The target is a UrcA family protein from Pseudoalteromonas luteoviolacea.

Target sequence: MRYKLIPTIAGLIIGVTSYSAHAKAVSAWGEAEHLNYDAAKDNAILNLGRRYPNVKKVRITECFRVTHPPAYKVGVVACKAKGEIYP

Starting minibinder sequence: GISDETIARAARRAKRLGSLQALLQAGIYLASQISEAEIPDAADRIVRIFGFSPDEEELFRAFVRILLRALRRQ

Structure prediction before any mutation:
Amino acid sequence: MRYKLIPTIAGLIIGVTSYSAHAKAVSAWGEAEHLNYDAAKDNAILNLGRRYPNVKKVRITECFRVTHPPAYKVGVVACKAKGEIYP
Amino acid sequence: GISDETIARAARRAKRLGSLQALLQAGIYLASQISEAEIPDAADRIVRIFGFSPDEEELFRAFVRILLRALRRQ
Repeated sequence: MRYKLIPTIAGLIIGVTSYSAHAKAVSAWGEAEHLNYDAAKDNAILNLGRRYPNVKKVRITECFRVTHPPAYKVGVVACKAKGEIYP
Repeated sequence: GISDETIARAARRAKRLGSLQALLQAGIYLASQISEAEIPDAADRIVRIFGFSPDEEELFRAFVRILLRALRRQ
């Protein structure tokens, strides 16, 4: 199988596979009051970036409202930001 | 107060639902059943027994602070 040496292609293939092999998933939460989901999302993204300054592909993956009193009366909400880091 | 057994039972029930939302809400519910003076110590026990990750613990403790603030307004 070595007689079809396309070293440049084989090197690029190896380099591409090595380059793409090890993204690590990371996440963080943010919270807010008064049903302010936008603030909770912003806080989640901010918290994720503070913990992992090199994070990429950041997205909000879920939000929820706390249902139990007294947090329900205050309108407590939380959102999760997820992203990837490359070692 | 609230016993470690009660906390552990609530943790097992919430974990069967398979979501962080259920786990966090169970923890906040337990904290809301406790006198204000006991909440800080109970929160530490809830974190330990539920097995929150650092990120989950940070969110839970933020909820506990909001709870304490709401109780003090009354």

All structures and binding effects described here were predicted by computation, not measured.

The first edit to the binder, Q21E, was predicted to weaken binding. Q21, in helix 2, had rested against target F64, and the edited design could not be placed reliably on the target. Glutamate is nearly the same shape as glutamine, so the added charge was the likely problem.

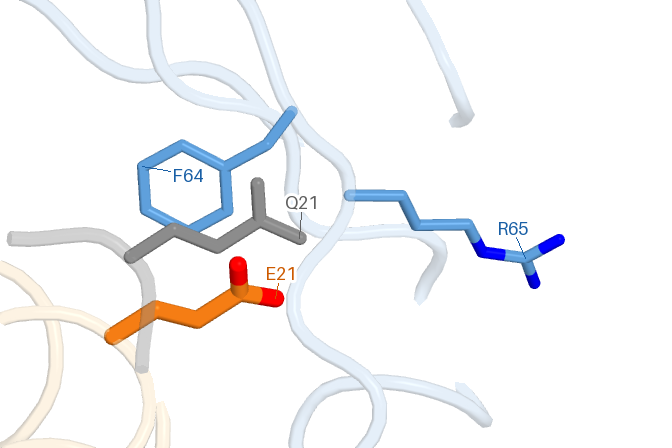
Q21E near target F64 and R65, with the old side chain gray, the new one orange and target residues blue. Each close-up shows one of several predicted models, with close polar atoms joined by dashes; the discussion ignores those that don't recur across predictions.

With L59A, computed binding went down. L59, in binder helix 4, had packed against target W29 and A78, whereas the alanine design had no dependable bound structure. A methyl group was probably too short to cover this hydrophobic patch.

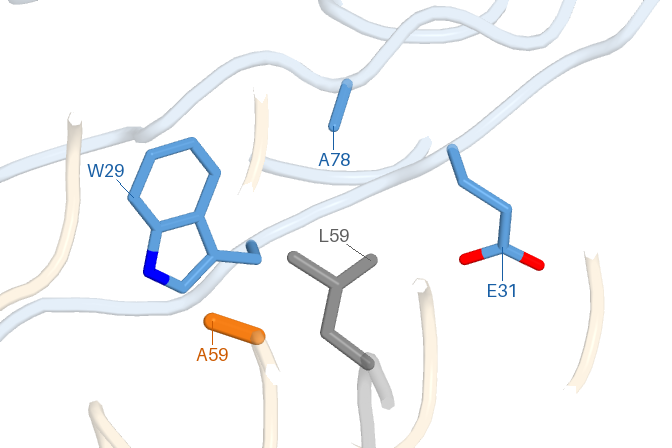
L59A overlaid on the earlier pose, with target W29, E31 and A78.

The predicted effect of Q25N was negative. In binder helix 2, Q25 had touched target V66 and T67 and hydrogen-bonded to T67 and the backbone of R65 and T67. No clear binding mode emerged with asparagine, whose shorter side chain may have left the amide out of reach.

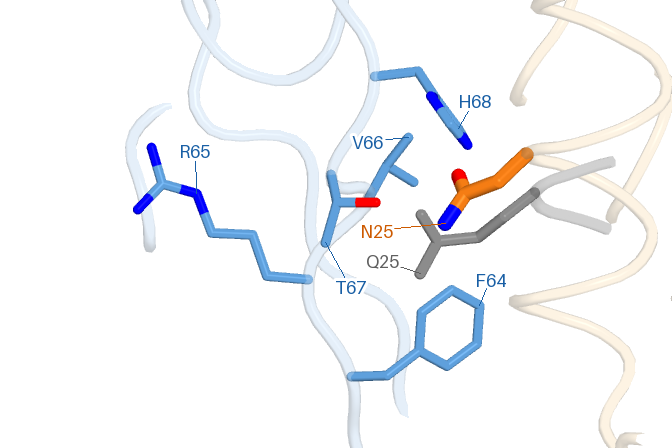
Q25N overlaid on the earlier pose, with target R65, V66 and T67.

Q21Y made the modelled interaction weaker. An aromatic ring might in principle stack on target F64, the glutamine's neighbor, but this design's placement was uncertain. The site may not have accommodated a rigid, bulky side chain.

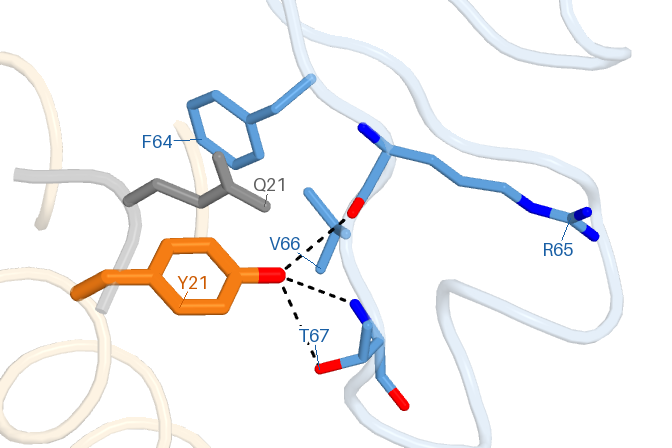
Q21Y beside target F64, R65, V66 and T67.

A31L was predicted to strengthen binding, and the edit was carried forward. Neither alanine nor leucine at this helix 2 position kept a steady contact with the target, although binder Q21 gained a hydrogen bond to the backbone of target R65. The benefit was presumably indirect, perhaps through better packing within the binder.

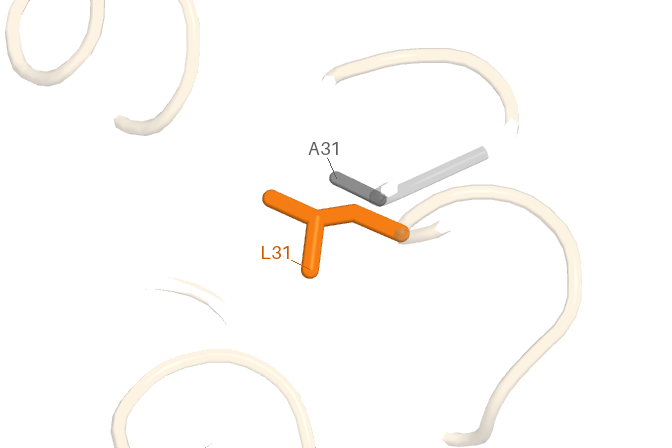
A31L, with no target residue close enough to be drawn.

On the A31L background, L59Y sent computed binding sharply down. Leucine had fitted among target W29, F64 and A78, and tyrosine gave no reliable complex. Together with the alanine result, this suggested a hydrophobic pocket suited to a medium-sized side chain.

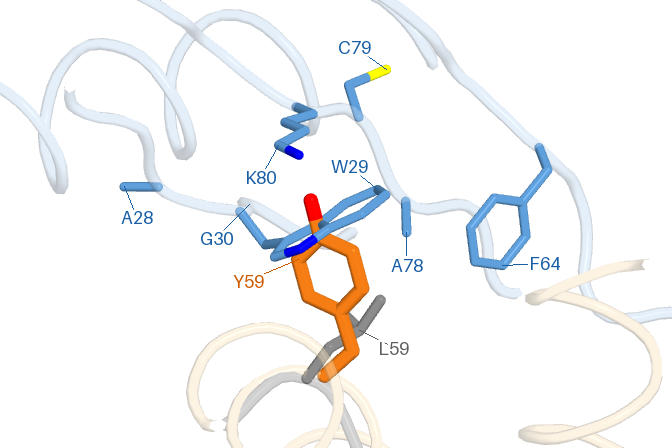
L59Y overlaid on the earlier pose, with target W29, F64 and A78.

Q21M was expected to reduce affinity. In the best design so far, Q21 both touched target F64 and hydrogen-bonded to the R65 backbone. Methionine left the binding mode unresolved, possibly because it offered flexibility and nonpolar surface without an amide.

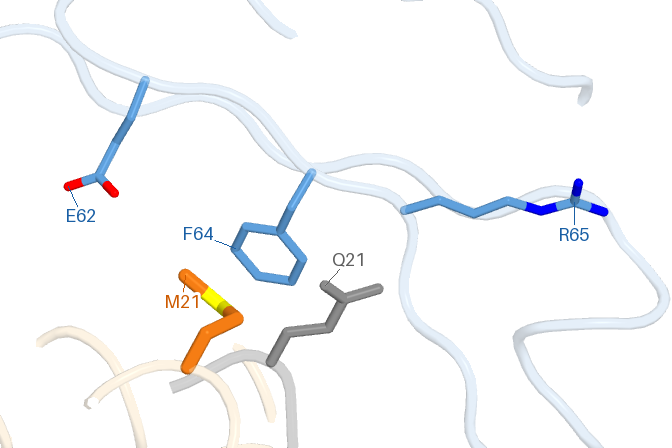
Q21M near target E62, F64 and R65.

The modelled interaction got weaker with Q21D. No trustworthy arrangement replaced the glutamine's contacts with target F64 and R65. Aspartate is shorter and negatively charged, and probably suited neither the aromatic ring nor the backbone hydrogen bond.

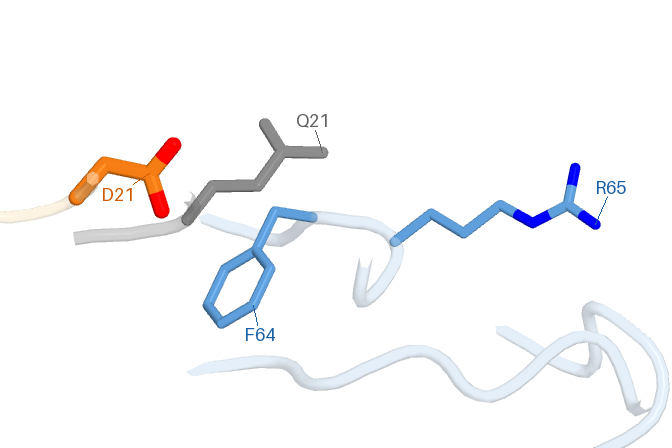
Q21D beside target F64 and R65.

I28E left computed binding about the same and was not kept. In binder helix 2, I28 had only grazed target P69, while glutamate lay against T67. Binder Q25 gained packing with target H68 and hydrogen bonds to H68 and the R65 backbone, but binder F63 lost contact with target A78. These changes may have offset one another.

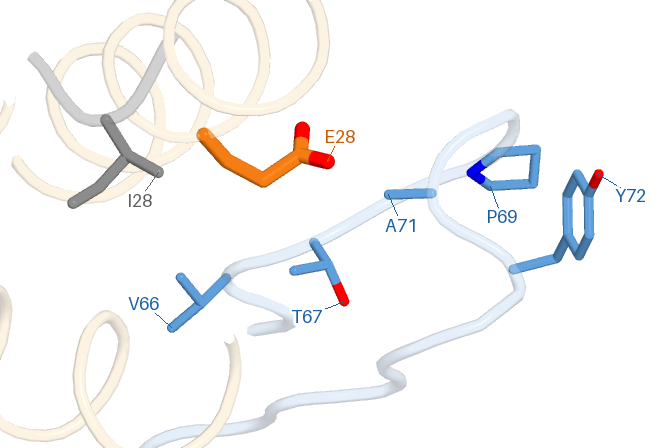
I28E with target T67, P69 and Y72.

For L20W, the predicted effect was negative. L20, in binder helix 2, had leaned on target W29, and the tryptophan design found no well-defined position. The much larger ring system probably crowded a surface that leucine already fitted.

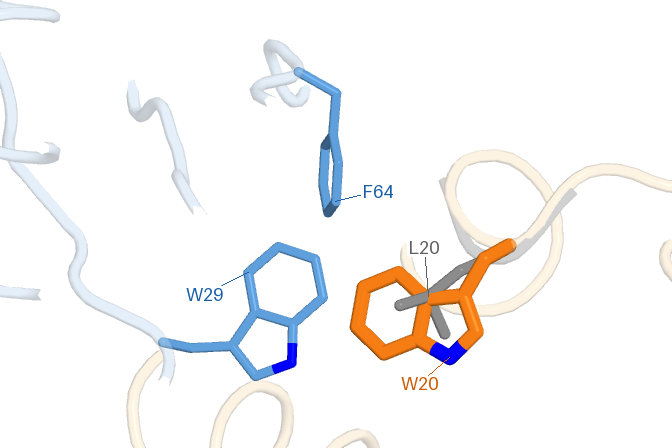
L20W overlaid on the earlier pose, with target W29 and F64.

I66L was predicted to weaken binding. Isoleucine in binder helix 4 had contacted target V76, and leucine kept that contact while also reaching E33. The contacts therefore did not explain the loss, though the different branching of the side chain may have mattered.

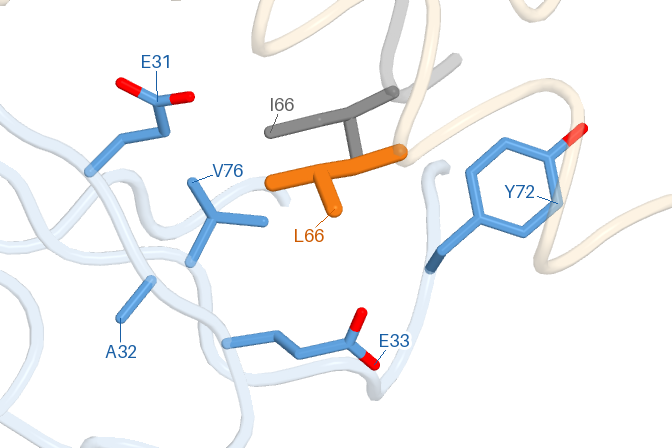
I66L near target E33, Y72 and V76.

L24K was expected to reduce affinity greatly. L24, in binder helix 2, had sat against target F64, and the lysine design could not be positioned with confidence. Burying a charge against this nonpolar ring would likely carry a heavy cost in lost hydration.

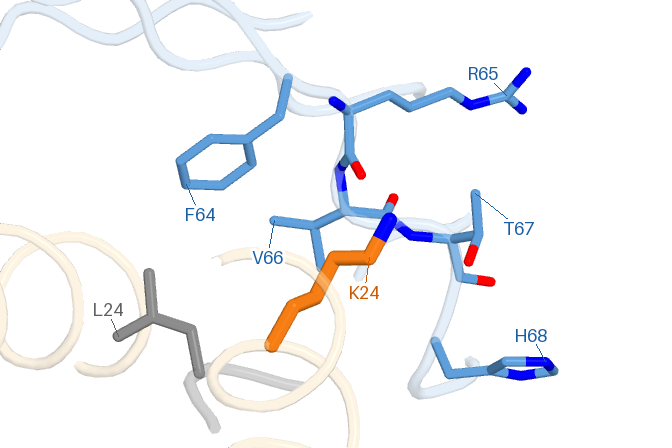
L24K overlaid on the earlier pose, with target F64, R65 and V66.

Computed binding went down with Q21F. The glutamine's contacts with target F64 and the R65 backbone gave way to an uncertain complex. Acidic, aromatic and flexible nonpolar replacements had now all fallen short, suggesting that this position favored a neutral amide able to pack and hydrogen-bond at once.

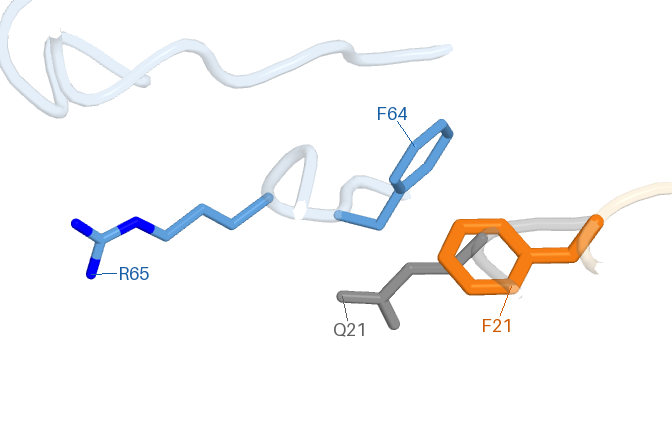
Q21F beside target F64 and R65.

The predicted effect of L67Y was neutral, so leucine stayed. L67, in binder helix 4, had just brushed target Y72, whereas tyrosine rested on P70. The position apparently had room for a ring but gained little from it.

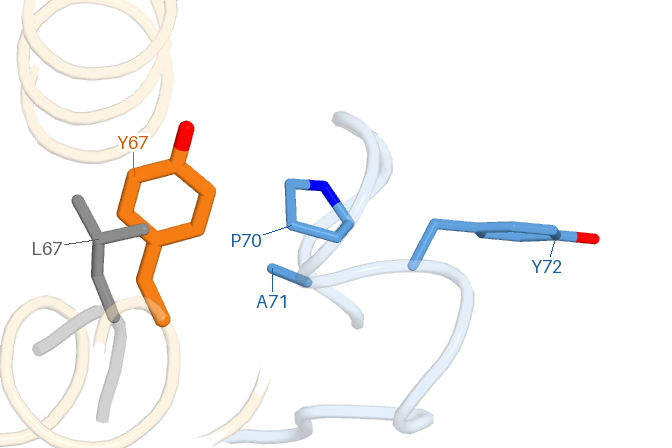
L67Y with target P70, A71 and Y72.

D55L made the modelled interaction weaker. D55, in binder helix 4, hydrogen-bonded to target S27 in the best design so far and had formed a salt bridge with target R51 in the starting design. A leucine side chain can do neither, which may explain why no convincing bound structure emerged.

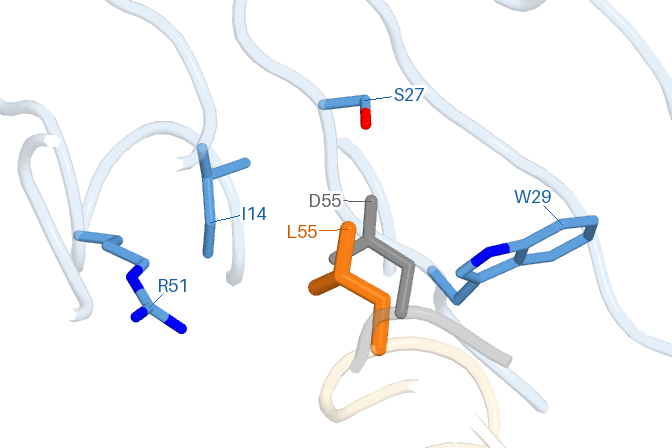
D55L near target S27, W29 and R51.

Q25R was expected to reduce affinity. Glutamine had lain against target V66 and hydrogen-bonded to T67, while the arginine design's placement was unclear. Since the shorter asparagine had also fared worse, this stretch of the target seemed to prefer a neutral polar side chain of glutamine's length.

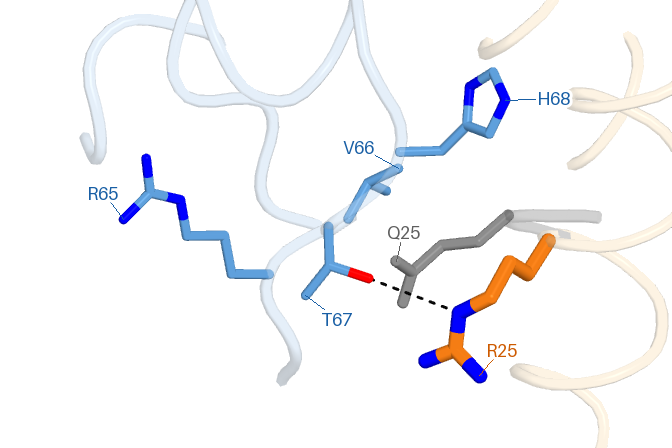
Q25R with target R65, V66, T67 and H68.

With R69K, the modelled interaction was essentially unchanged, and arginine was retained. Both side chains formed a salt bridge from binder helix 4 to target E33, so either positive group appeared to serve.

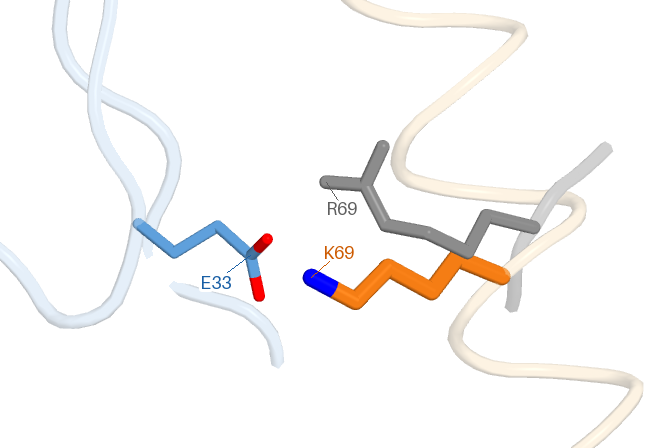
R69K beside target E33.

L24F was predicted to strengthen binding greatly, and it joined A31L in the best design so far. Like leucine, phenylalanine packed against target F64, and binder A70 gained a contact with target A71. A broad aromatic face probably matched F64 better, consistent with the nonpolar preference suggested by the lysine edit.

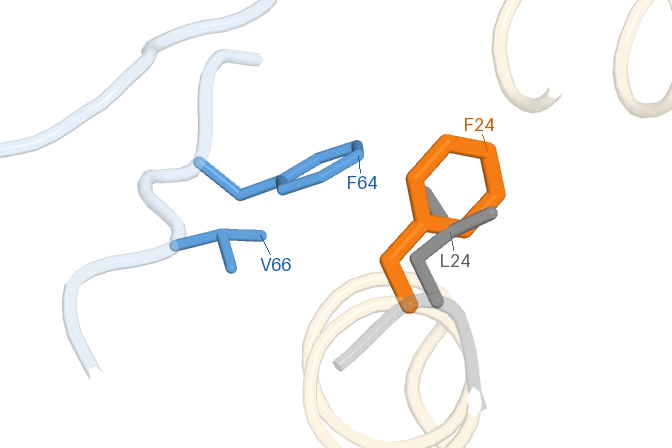
L24F near target F64 and V66.

When L59Y was tried again, now on A31L/L24F, the predicted effect was strongly negative. Leucine had still nestled among target W29, F64 and A78, and tyrosine again yielded no dependable complex. The edit at binder position 24 had apparently made this pocket no more tolerant of a large ring bearing a hydroxyl.

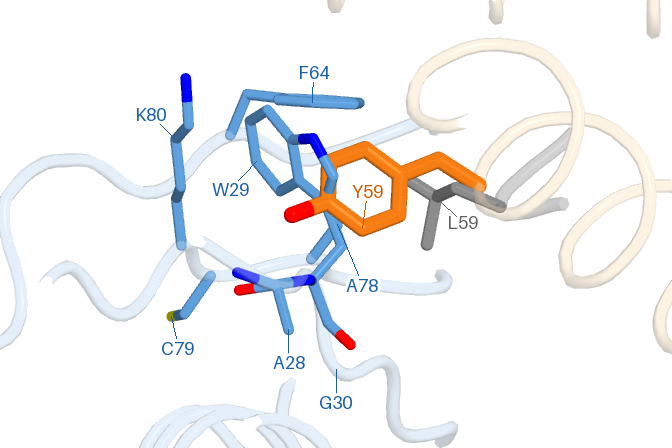
L59Y overlaid on the earlier pose, with target W29, F64 and A78.

The best design overall was A31L/L24F, with a confidently modelled interface and computed binding far stronger than at the start.

Final sequence: GISDETIARAARRAKRLGSLQALFQAGIYLLSQISEAEIPDAADRIVRIFGFSPDEEELFRAFVRILLRALRRQ

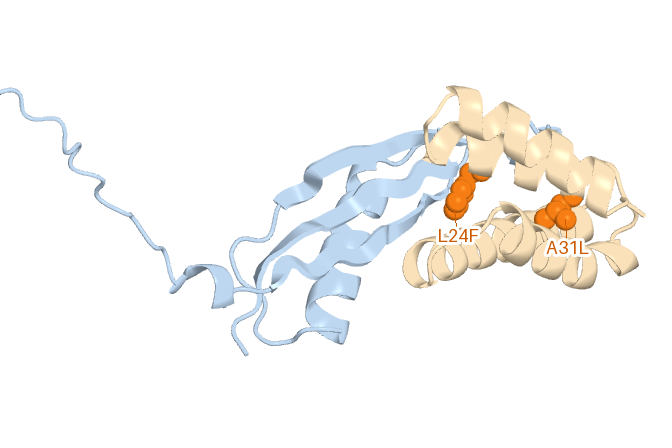
The whole final complex, with the target pale blue, the binder pale orange and the side chains changed by A31L/L24F as orange spheres.

Against this target, the predictions favored a binder whose helices 2 and 4 covered the hydrophobic strand surface around target W29, F64 and A78. The preferred binder residues were leucine at 20 and 59 and phenylalanine at 24, with isoleucine at 66 beside target V76. Binder F63, never edited, extended this patch over target V66, Y72, V76 and A78, and leucine at binder position 31 helped without steadily touching the target. Around this core, the predictions favored glutamine at binder positions 21 and 25, facing target F64 through H68, and aspartate at 55, near target S27 and R51. Binder positions 28, 67 and 69 tolerated the edits tried.

The binder changes to avoid, by these predictions, were a much smaller or larger residue at 59, a positive charge at 24, a bulky ring at 20, leucine at 55 or 66, and replacement of the glutamine at 21 or 25.